# Tuning a minibinder against BetI, swap by swap

The target is BetI, a transcriptional regulator from Paraburkholderia bengalensis; the sequence used here may cover only one domain. The site is a mostly helical surface where hydrophobic side chains lie among charged and polar ones.

Target sequence: MTTARVAERAGLSNGLVHHDFKDKNELIESTIRFSLAEQRNDVLVCVGKAATPIERIWAIIEGNFSERGFTRSIAQGWVSFCGDACFNPRFLRIQKVVYRRMDDNLVFSLRSLLPITEARQVAIDISVLIDGFWMRMALQGFPGREEALGRMRAYLERVFVDFDRGRVSAQPRRKHRANDLTRVVSD

Starting minibinder, 89 residues: MMDIVKLKNKTIRILKSLVKSGNPQEAKTIYGLFPHYIEGWLEKNRSKMSKKEYKEQKKLVDDSVKEAKKELKKFLKKYGFGDINLDDP

Computed backbone of the complex, before any changes:
Amino acid sequence: MTTARVAERAGLSNGLVHHDFKDKNELIESTIRFSLAEQRNDVLVCVGKAATPIERIWAIIEGNFSERGFTRSIAQGWVSFCGDACFNPRFLRIQKVVYRRMDDNLVFSLRSLLPITEARQVAIDISVLIDGFWMRMALQGFPGREEALGRMRAYLERVFVDFDRGRVSAQPRRKHRANDLTRVVSD
Amino acid sequence: MMDIVKLKNKTIRILKSLVKSGNPQEAKTIYGLFPHYIEGWLEKNRSKMSKKEYKEQKKLVDDSVKEAKKELKKFLKKYGFGDINLDDP
């Protein structure tokens, strides 16, 4: 089953539908679907402008921490949604699409820079770190967008080495990270 | 086109049910999701509306958010949860 077919089944293709809020789960689902569609559209625009694999990876990361989407209320909705997904096949399908789409998008760019096995590991690391920041936003209201992005940038700098220091031609070390990724992604 | 008043009424029902079942913090969280959803819908669909249509829909959205807040605050107070502040994160 392709990622596009899984997304279509989960109702993520257009992002917004008229919805009858029968209970809290439907309100949460409608809000999460809308937020995911906003995120997807923002990422697609930024990826379309990206000239390098690093810029594409950063666009994906930045889209997960948008000012409109990365708020305590939305994060709390996401945590509630995740908790219900353990027992709700409809929510589980939505989660599968979200994670598969994230992994596929990240690996596509990462495999230009890393062997496929390592690219998959870095994609998982990025996803887990993003999930961690969303959990903290839900529970605590911090770290916020600026700090989360800063820490994500620091992670990428540990993965990639850039011999010309901060250009888009970062060169990955085997399992070690580079210090210069921040200058590359901030361009 | 979204039926904003219908969605508001159902949201208020959900919020009241959460308060009555002893879940006022969850009601606050759910209340916070509602403006994000309908305000986001409004802005995403702005280009599909005339200037007059957008103004009318924005008024309905703003009124709906205000009414949901007012109703939740009243219901929280009625059930002994009046100390919950809807303006805090």
């Amino acid at each position: 089953m392709t990622t596009a077919r899984v997304a279509e089944r989960a109702g993520l293709s257009n992002g917004l539908v008229h919805h009858d809020f029968k209970d809290k789960n439907e309100l949460i689902e409608s809000t999460i679907r809308f937020s995911l569609a906003e995120q997807r559209n923002d990422v697609l625009v930024c990826v379309g402008k990206a000239a390098t694999p690093i810029e594409r990876i950063w666009a994906i990361i930045e889209g997960n921490f948008s000012e409109r989407g990365f708020t305590r209320s939305i994060a709390q909705g996401w945590v509630s949604f995740c908790g219900d997904a353990c027992f709700n096949p409809r929510f589980l399908r939505i989660q599968k699409v979200v994670y598969r789409r994230m992994d596929d998008n990240l690996v596509f760019s990462l495999r230009s820079l890393l062997p496929i096995t390592e690219a998959r590991q870095v994609a998982i690391d990025i996803s887990v770190l993003i999930d961690g920041f969303w959990m903290r936003m839900a529970l605590q209201g911090f770290p916020g967008r600026e700090e989360a992005l800063g820490r994500m940038r620091a992670y990428l700098e540990r993965v990639f080495v850039d011999f010309d220091r901060g250009r888009v031609s970062a060169q990955p070390r085997r399992k070690h990270r580079a210090n210069d990724l921040t200058r590359v992604v901030s361009d | 086109m979204m039926d904003i008043v219908k969605l508001k009424n159902k949201t208020i029902r959900i919020l009241k049910s959460l308060v009555k079942s002893g879940n006022p913090q969850e009601a606050k969280t759910i209340y916070g999701l509602f403006p994000h959803y309908i305000e986001g819908w409004l802005e995403k669909n702005r280009s599909k509306m005339s200037k007059k249509e957008y103004k009318e829909q924005k008024k309905l959205v703003d009124d709906s958010v205000k009414e949901a807040k007012k109703e939740l605050k009243k219901f929280l107070k009625k059930y002994g949860f009046g100390d919950i502040n809807l303006d805090d994160p």

The binder meets BetI through its first two helices. Every structure and every effect on binding described here is computed, and none is measured. Each mutant is made from the best design so far, called the template, and compared with it. Swaps always refer to binder residues.

## 1. L33D

Binder L33, in helix 2, nestles against target L27, I28, T31, I74 and G77. Swapping it for aspartate is predicted to be strongly deleterious. The mutant cannot be placed reliably on BetI, probably because a carboxylate is costly to bury in so hydrophobic a patch.

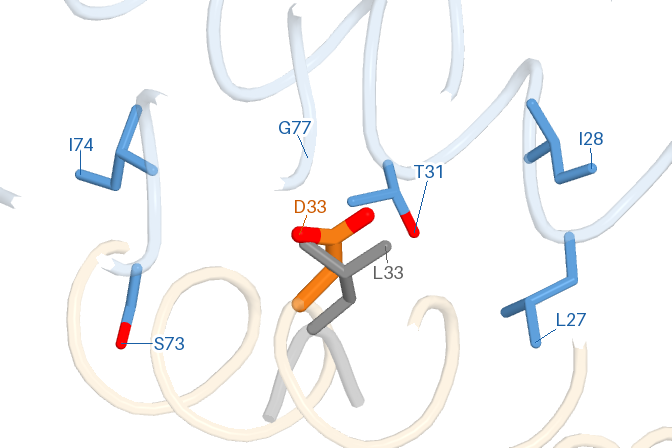
L33D, with the old side chain in gray, the new one in orange, and target L27, I28, T31, I74 and G77 in blue. In every panel, a dashed line is a polar contact in that particular model; only those that persist from model to model count as bonds in the text.

## 2. E26D

Also in helix 2, E26 lies against target K24 and forms a salt bridge with it. The predicted effect of aspartate here is deleterious, and no dependable binding mode emerges. Aspartate keeps the charge but is one methylene shorter, which suggests that reach matters.

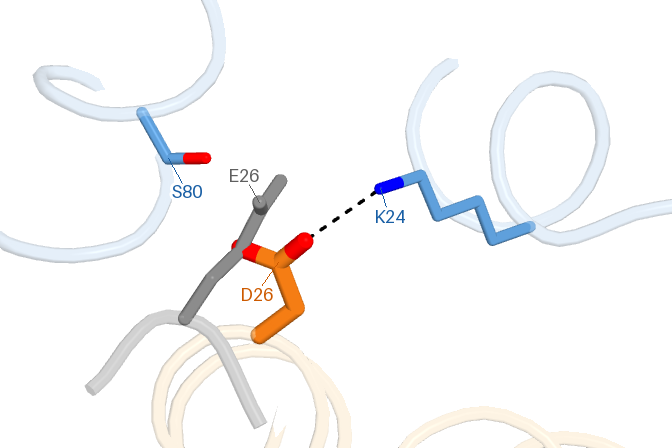
E26D beside target K24 and S80.

## 3. M1F

The binder's first residue sits in a loop and has no lasting contact with BetI. Phenylalanine is predicted to be neutral. The ring finds no steady partner either, and the starting design remains the template.

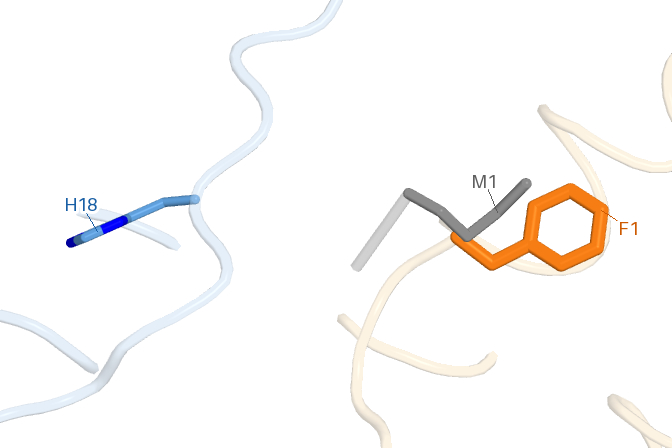
M1F with target H18.

## 4. H36Y/K44Q

Both swaps fall in helix 2. Binder H36 rests on target R68 and I74, hydrogen-bonds to S35 and has a backbone hydrogen bond with R68. Binder K44 only grazes target L16 and F34. Together, the swaps are predicted to be beneficial, and this mutant becomes the template.

Y36 keeps the contacts with target R68 and I74, spreads over T31, F34 and S35, and hydrogen-bonds to E38. Q44 settles against target F34, while binder K10 leaves target F21. The larger ring and its hydroxyl plausibly suit this partly polar surface, but the gain cannot be assigned to either swap alone.

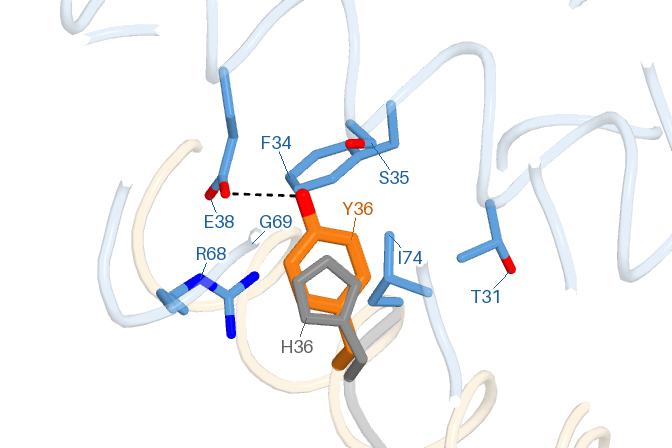
H36Y among target T31, F34, S35, E38, R68 and I74.

## 5. N9K

N9 belongs to the binder's helix 1 and makes no consistent contact with the target. Lysine comes out as neutral in the prediction and is not kept. It too stays out of the interface, so its charge probably has little to act on.

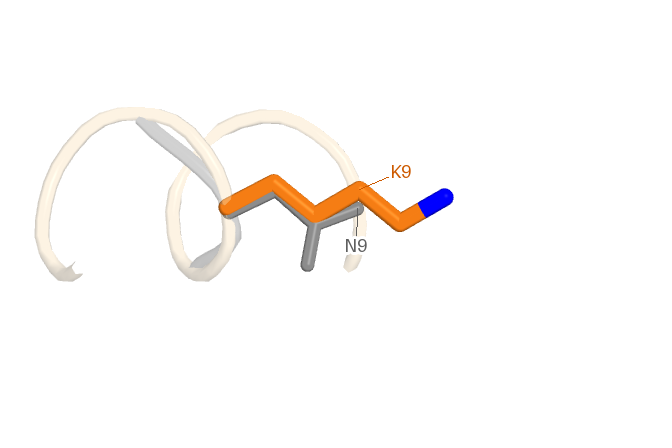
N9K, with the old binder laid onto the new pose and no target residue close enough to draw.

## 6. D3Y

Binder D3 lies in the N-terminal loop, without a steady partner on BetI. The swap to tyrosine is predicted to be neutral, so the template stands. Y3 does lean on target H18 and H19 and hydrogen-bond to the H19 backbone, and binder W41 picks up target L16. Extra contacts in a model need not improve predicted binding.

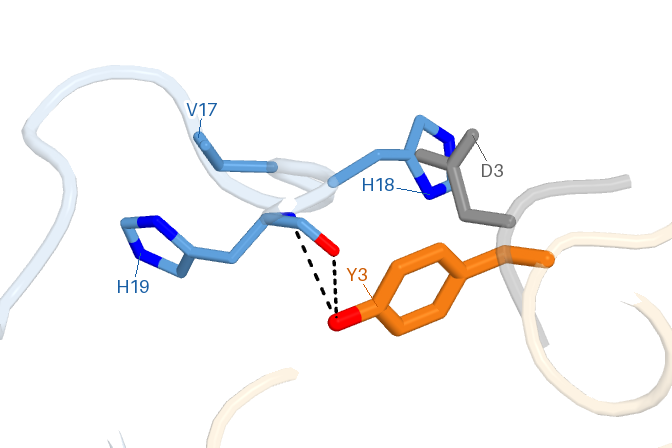
D3Y near target V17, H18 and H19.

## 7. G40N

In helix 2, G40 just brushes target F34, E38 and R68. Asparagine has a neutral predicted effect and is not carried forward.

N40 meets target F34 and hydrogen-bonds to R68. Binder R13 gains a salt bridge to target D20, and binder L18 and S21 reach target L16 and G15, respectively. However, binder Y36 loses its backbone hydrogen bond with target R68, so gains and losses may cancel.

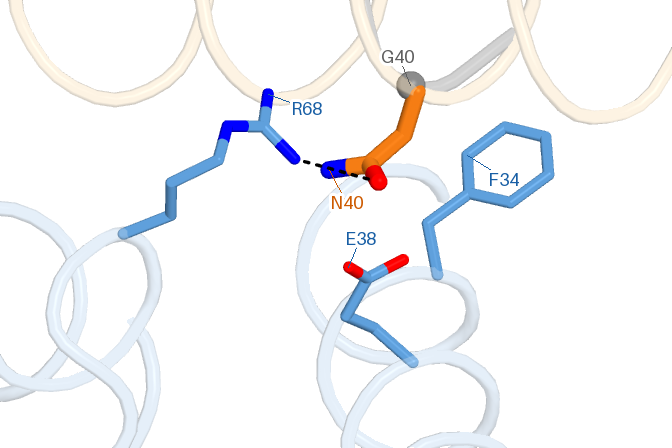
G40N with target F34, E38 and R68, the old binder overlaid on the new pose.

## 8. K10Y/T11V

In the template's helix 1, K10 has no stable contact and T11 only skims target L27. This pair is predicted to be deleterious. Y10 hydrogen-bonds to the backbone of target D23 and V11 still skims L27, but the binder shifts and its I14 comes away from target D23. The shift may cost more than the new bond returns, though either swap could be responsible.

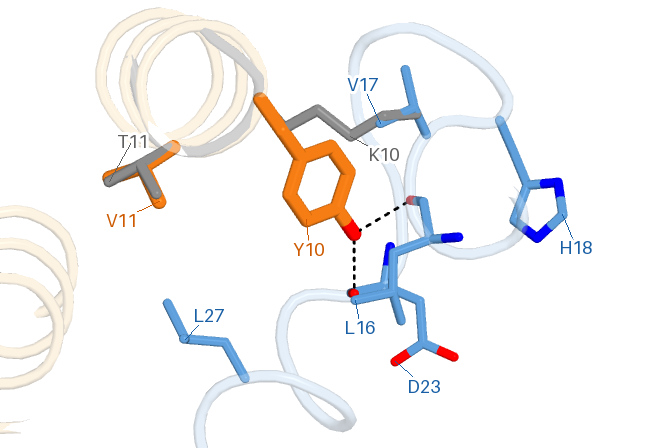
K10Y/T11V near target L16, V17, H18, D23 and L27, the old binder overlaid on the new pose.

## 9. E26D

This swap now enters a template carrying H36Y/K44Q, where E26 still rests on target K24 and pairs with its charge. The prediction is again deleterious. D26 retains the salt bridge but loses the packing, hinting that glutamate's extra carbon contributes along with its charge.

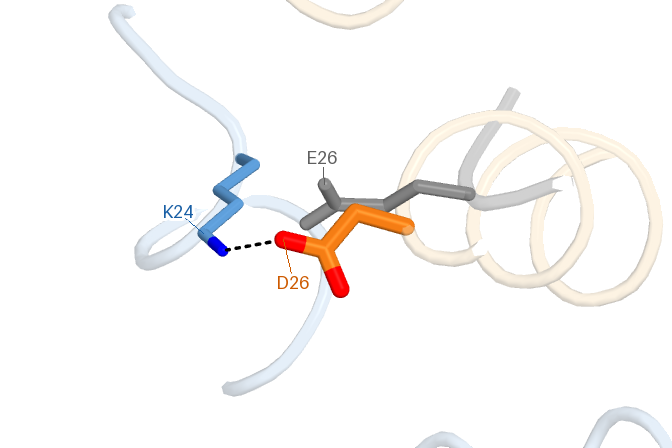
E26D with target K24.

## 10. G32N

G32, in the binder's helix 2, makes only glancing contact with target S73. An asparagine here is predicted to be strongly deleterious, and the mutant has no convincing placement on BetI. There may be too little room for a side chain where the helix passes the target.

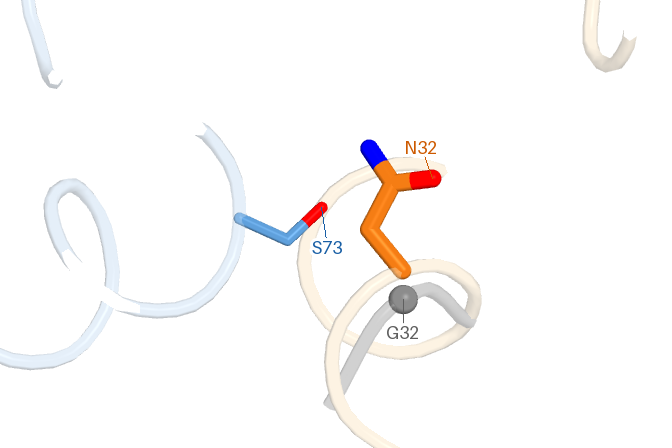
G32N beside target S73, the mutant overlaid on the template's pose.

## 11. Y36L

Binder Y36 covers target T31, F34, S35, R68 and I74, with a hydrogen bond to E38 and a backbone one to R68. For leucine, the predicted effect is strongly deleterious. No reliable complex is obtained. A shorter, branched side chain presumably replaces neither the flat ring nor its polar tip.

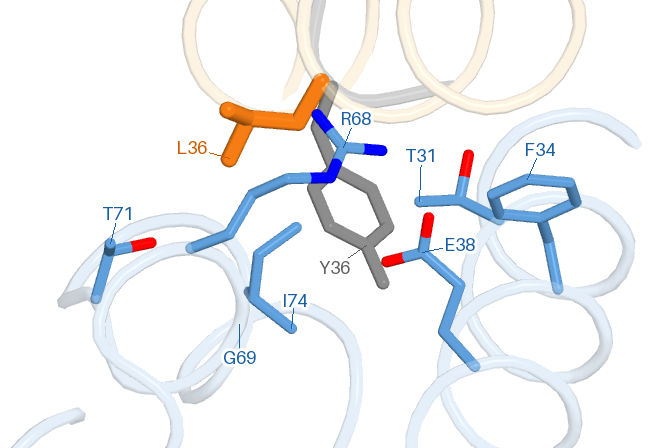
Y36L among target T31, F34, E38, R68 and I74, the mutant overlaid on the template's pose.

## 12. P89L

The binder ends in a loop, where P89 lightly touches target R72. Leucine is predicted to be strongly beneficial, and it joins H36Y/K44Q in the template. L89 itself only grazes target S73, while in helix 1 binder R13 gains a salt bridge with target D20. That bridge also appears in the neutral G40N mutant, so the contacts do not readily explain so large a gain.

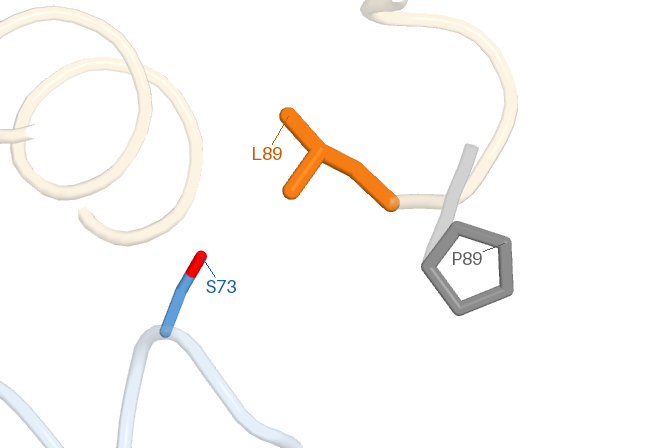
P89L near target S73, the old binder overlaid on the new pose.

## 13. R13Q/T29V

R13 in helix 1 now forms salt bridges with target D20 and D23, and T29 in helix 2 sits against target Q76 and hydrogen-bonds to it. Changing both is predicted to be strongly deleterious.

Q13 has no steady contact, and V29 touches target Q76 without the hydrogen bond. The binder shifts, gaining packing on target F21 and L27 but losing hydrogen bonds to D20 and S35. The removed polar groups probably help position it, although their separate shares are unknown.

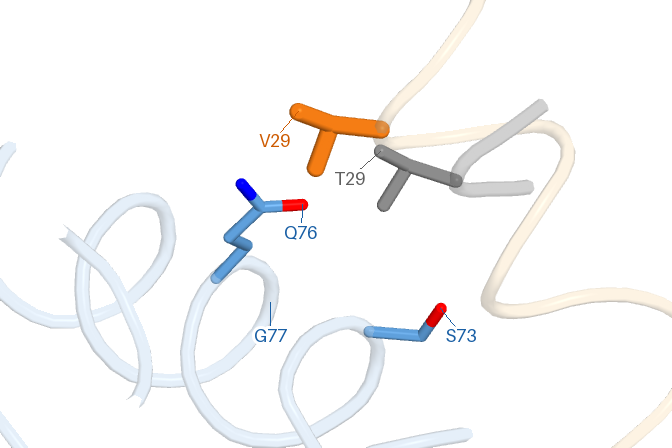
T29V with target S73, Q76 and G77.

## 14. Y36E

In this template, binder Y36 keeps its broad footprint and hydrogen-bonds to target S35 as well as E38. Glutamate gives a strongly deleterious prediction. E36 is left touching target I74 and hydrogen-bonding to T71, and binder L33 loses target I28 and I74. Loss of the ring is a likely cause, perhaps compounded by repulsion from target E38.

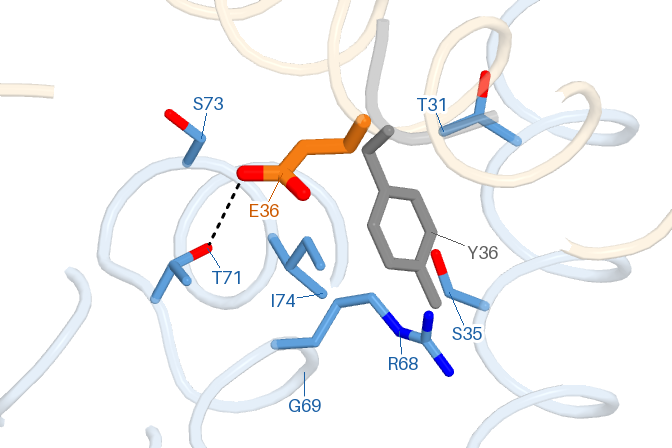
Y36E among target T31, S35, R68, T71 and I74.

## 15. E26D

With P89L in the template, binder E26 engages target K24 through a salt bridge alone. Here aspartate is predicted to be strongly deleterious.

The bridge survives, but the binder moves. Its R13 loses target D20 and D23 and its S17 loses a hydrogen bond to D20, while binder M2, L7 and K10 find new contacts. Holding target K24 with a shorter side chain may pull helix 1 out of place. A need for glutamate's length fits all three templates tested.

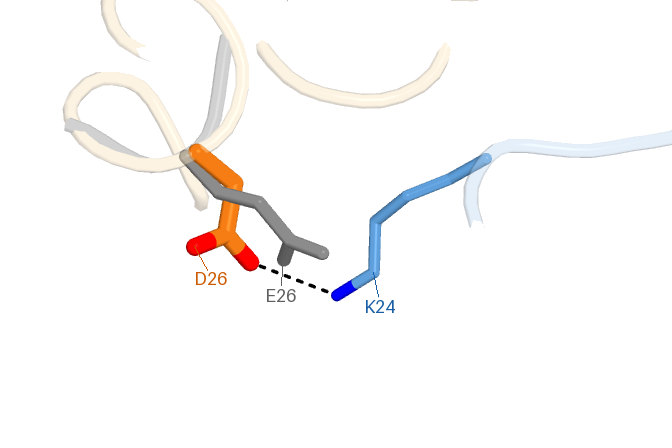
E26D beside target K24, the old binder overlaid on the new pose.

## 16. L18F/Y36F

Binder L18, in helix 1, lies against target K24, while binder Y36 spans its patch and hydrogen-bonds to target S35 and E38. The two phenylalanines together are predicted to be strongly deleterious.

F18 still touches target K24. F36 preserves the ring's packing and the backbone bond with target R68, but not the bonds to S35 and E38. Binder I30 and Y37 also lose target I28 and T31, respectively. The missing hydroxyl is a plausible cause, but so is the added bulk at position 18.

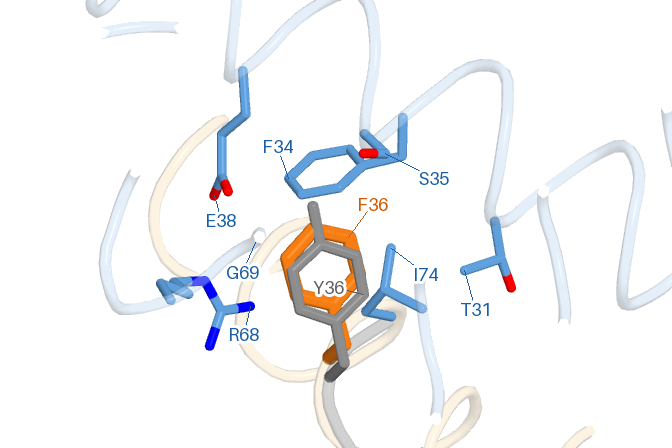
Y36F among target T31, F34, S35, E38, R68 and I74.

## 17. S17E

S17, in helix 1, sits against target D20 and hydrogen-bonds to it. Putting glutamate in its place is predicted to be deleterious. E17 finds no lasting partner, and binder R13 loses its salt bridges, though binder K10 now pairs with target D20. Repulsion between the new carboxylate and that aspartate probably rearranges this edge of the interface.

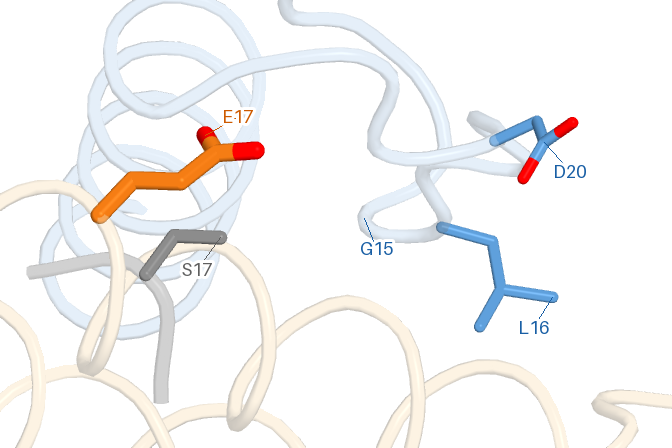
S17E near target G15, L16 and D20.

## 18. P35A

Binder P35 lies within helix 2 and has no steady contact with BetI. Alanine is predicted to be beneficial and is carried forward. A35 makes no steady contact either, and binder Y36 loses its hydrogen bond to target S35, so contacts do not account for the gain. Proline lacks the backbone NH used in helical hydrogen bonding, and alanine may simply give a more regular helix.

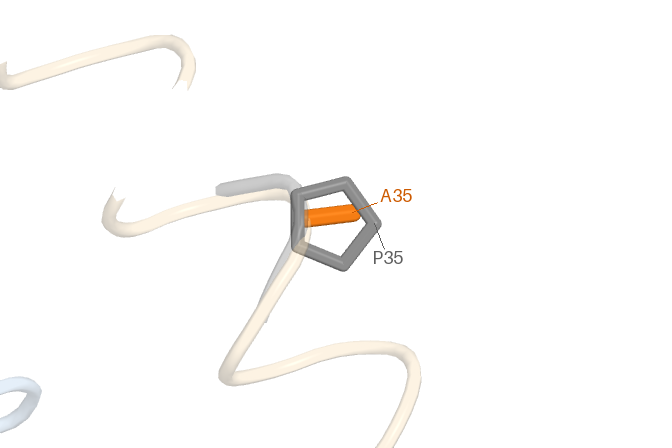
P35A, with no target residue close enough to draw.

## The resulting design and what BetI wants

The best design carries P35A/H36Y/K44Q/P89L. Its predicted binding is far better than that of the start, and its interface is modelled with confidence.

Final sequence: MMDIVKLKNKTIRILKSLVKSGNPQEAKTIYGLFAYYIEGWLEQNRSKMSKKEYKEQKKLVDDSVKEAKKELKKFLKKYGFGDINLDDL

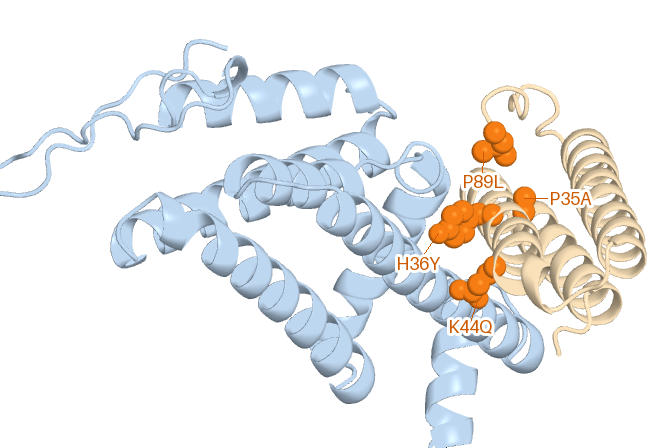
The whole final complex, with the target in pale blue, the binder in pale orange and the side chains changed by P35A/H36Y/K44Q/P89L as orange spheres.

The predictions favor a hydrophobic core supplied by helix 2. Binder L33 sits on target I28, T31, I74 and G77, supported by binder I30 and Y37, which are not varied here. At binder position 36 they favor tyrosine, whose ring covers the surface around target F34 and I74 while its hydroxyl can reach E38. Binder Q44 also touches target F34, though its own contribution is untested.

Around that core, they favor well-matched polar groups: a full-length glutamate at 26 for target K24 and a small hydrogen-bond donor, serine, at 17 for target D20. Arginine at 13 for target D20 and D23 and threonine at 29 for target Q76 are supported only as a pair. Outside the main contacts, alanine at 35 and leucine at 89 are preferred to proline.

The predictions argue against acidic side chains at binder positions 17, 33 and 36, a shorter acid at 26, leucine in place of the ring at 36, and asparagine in place of the glycine at 32.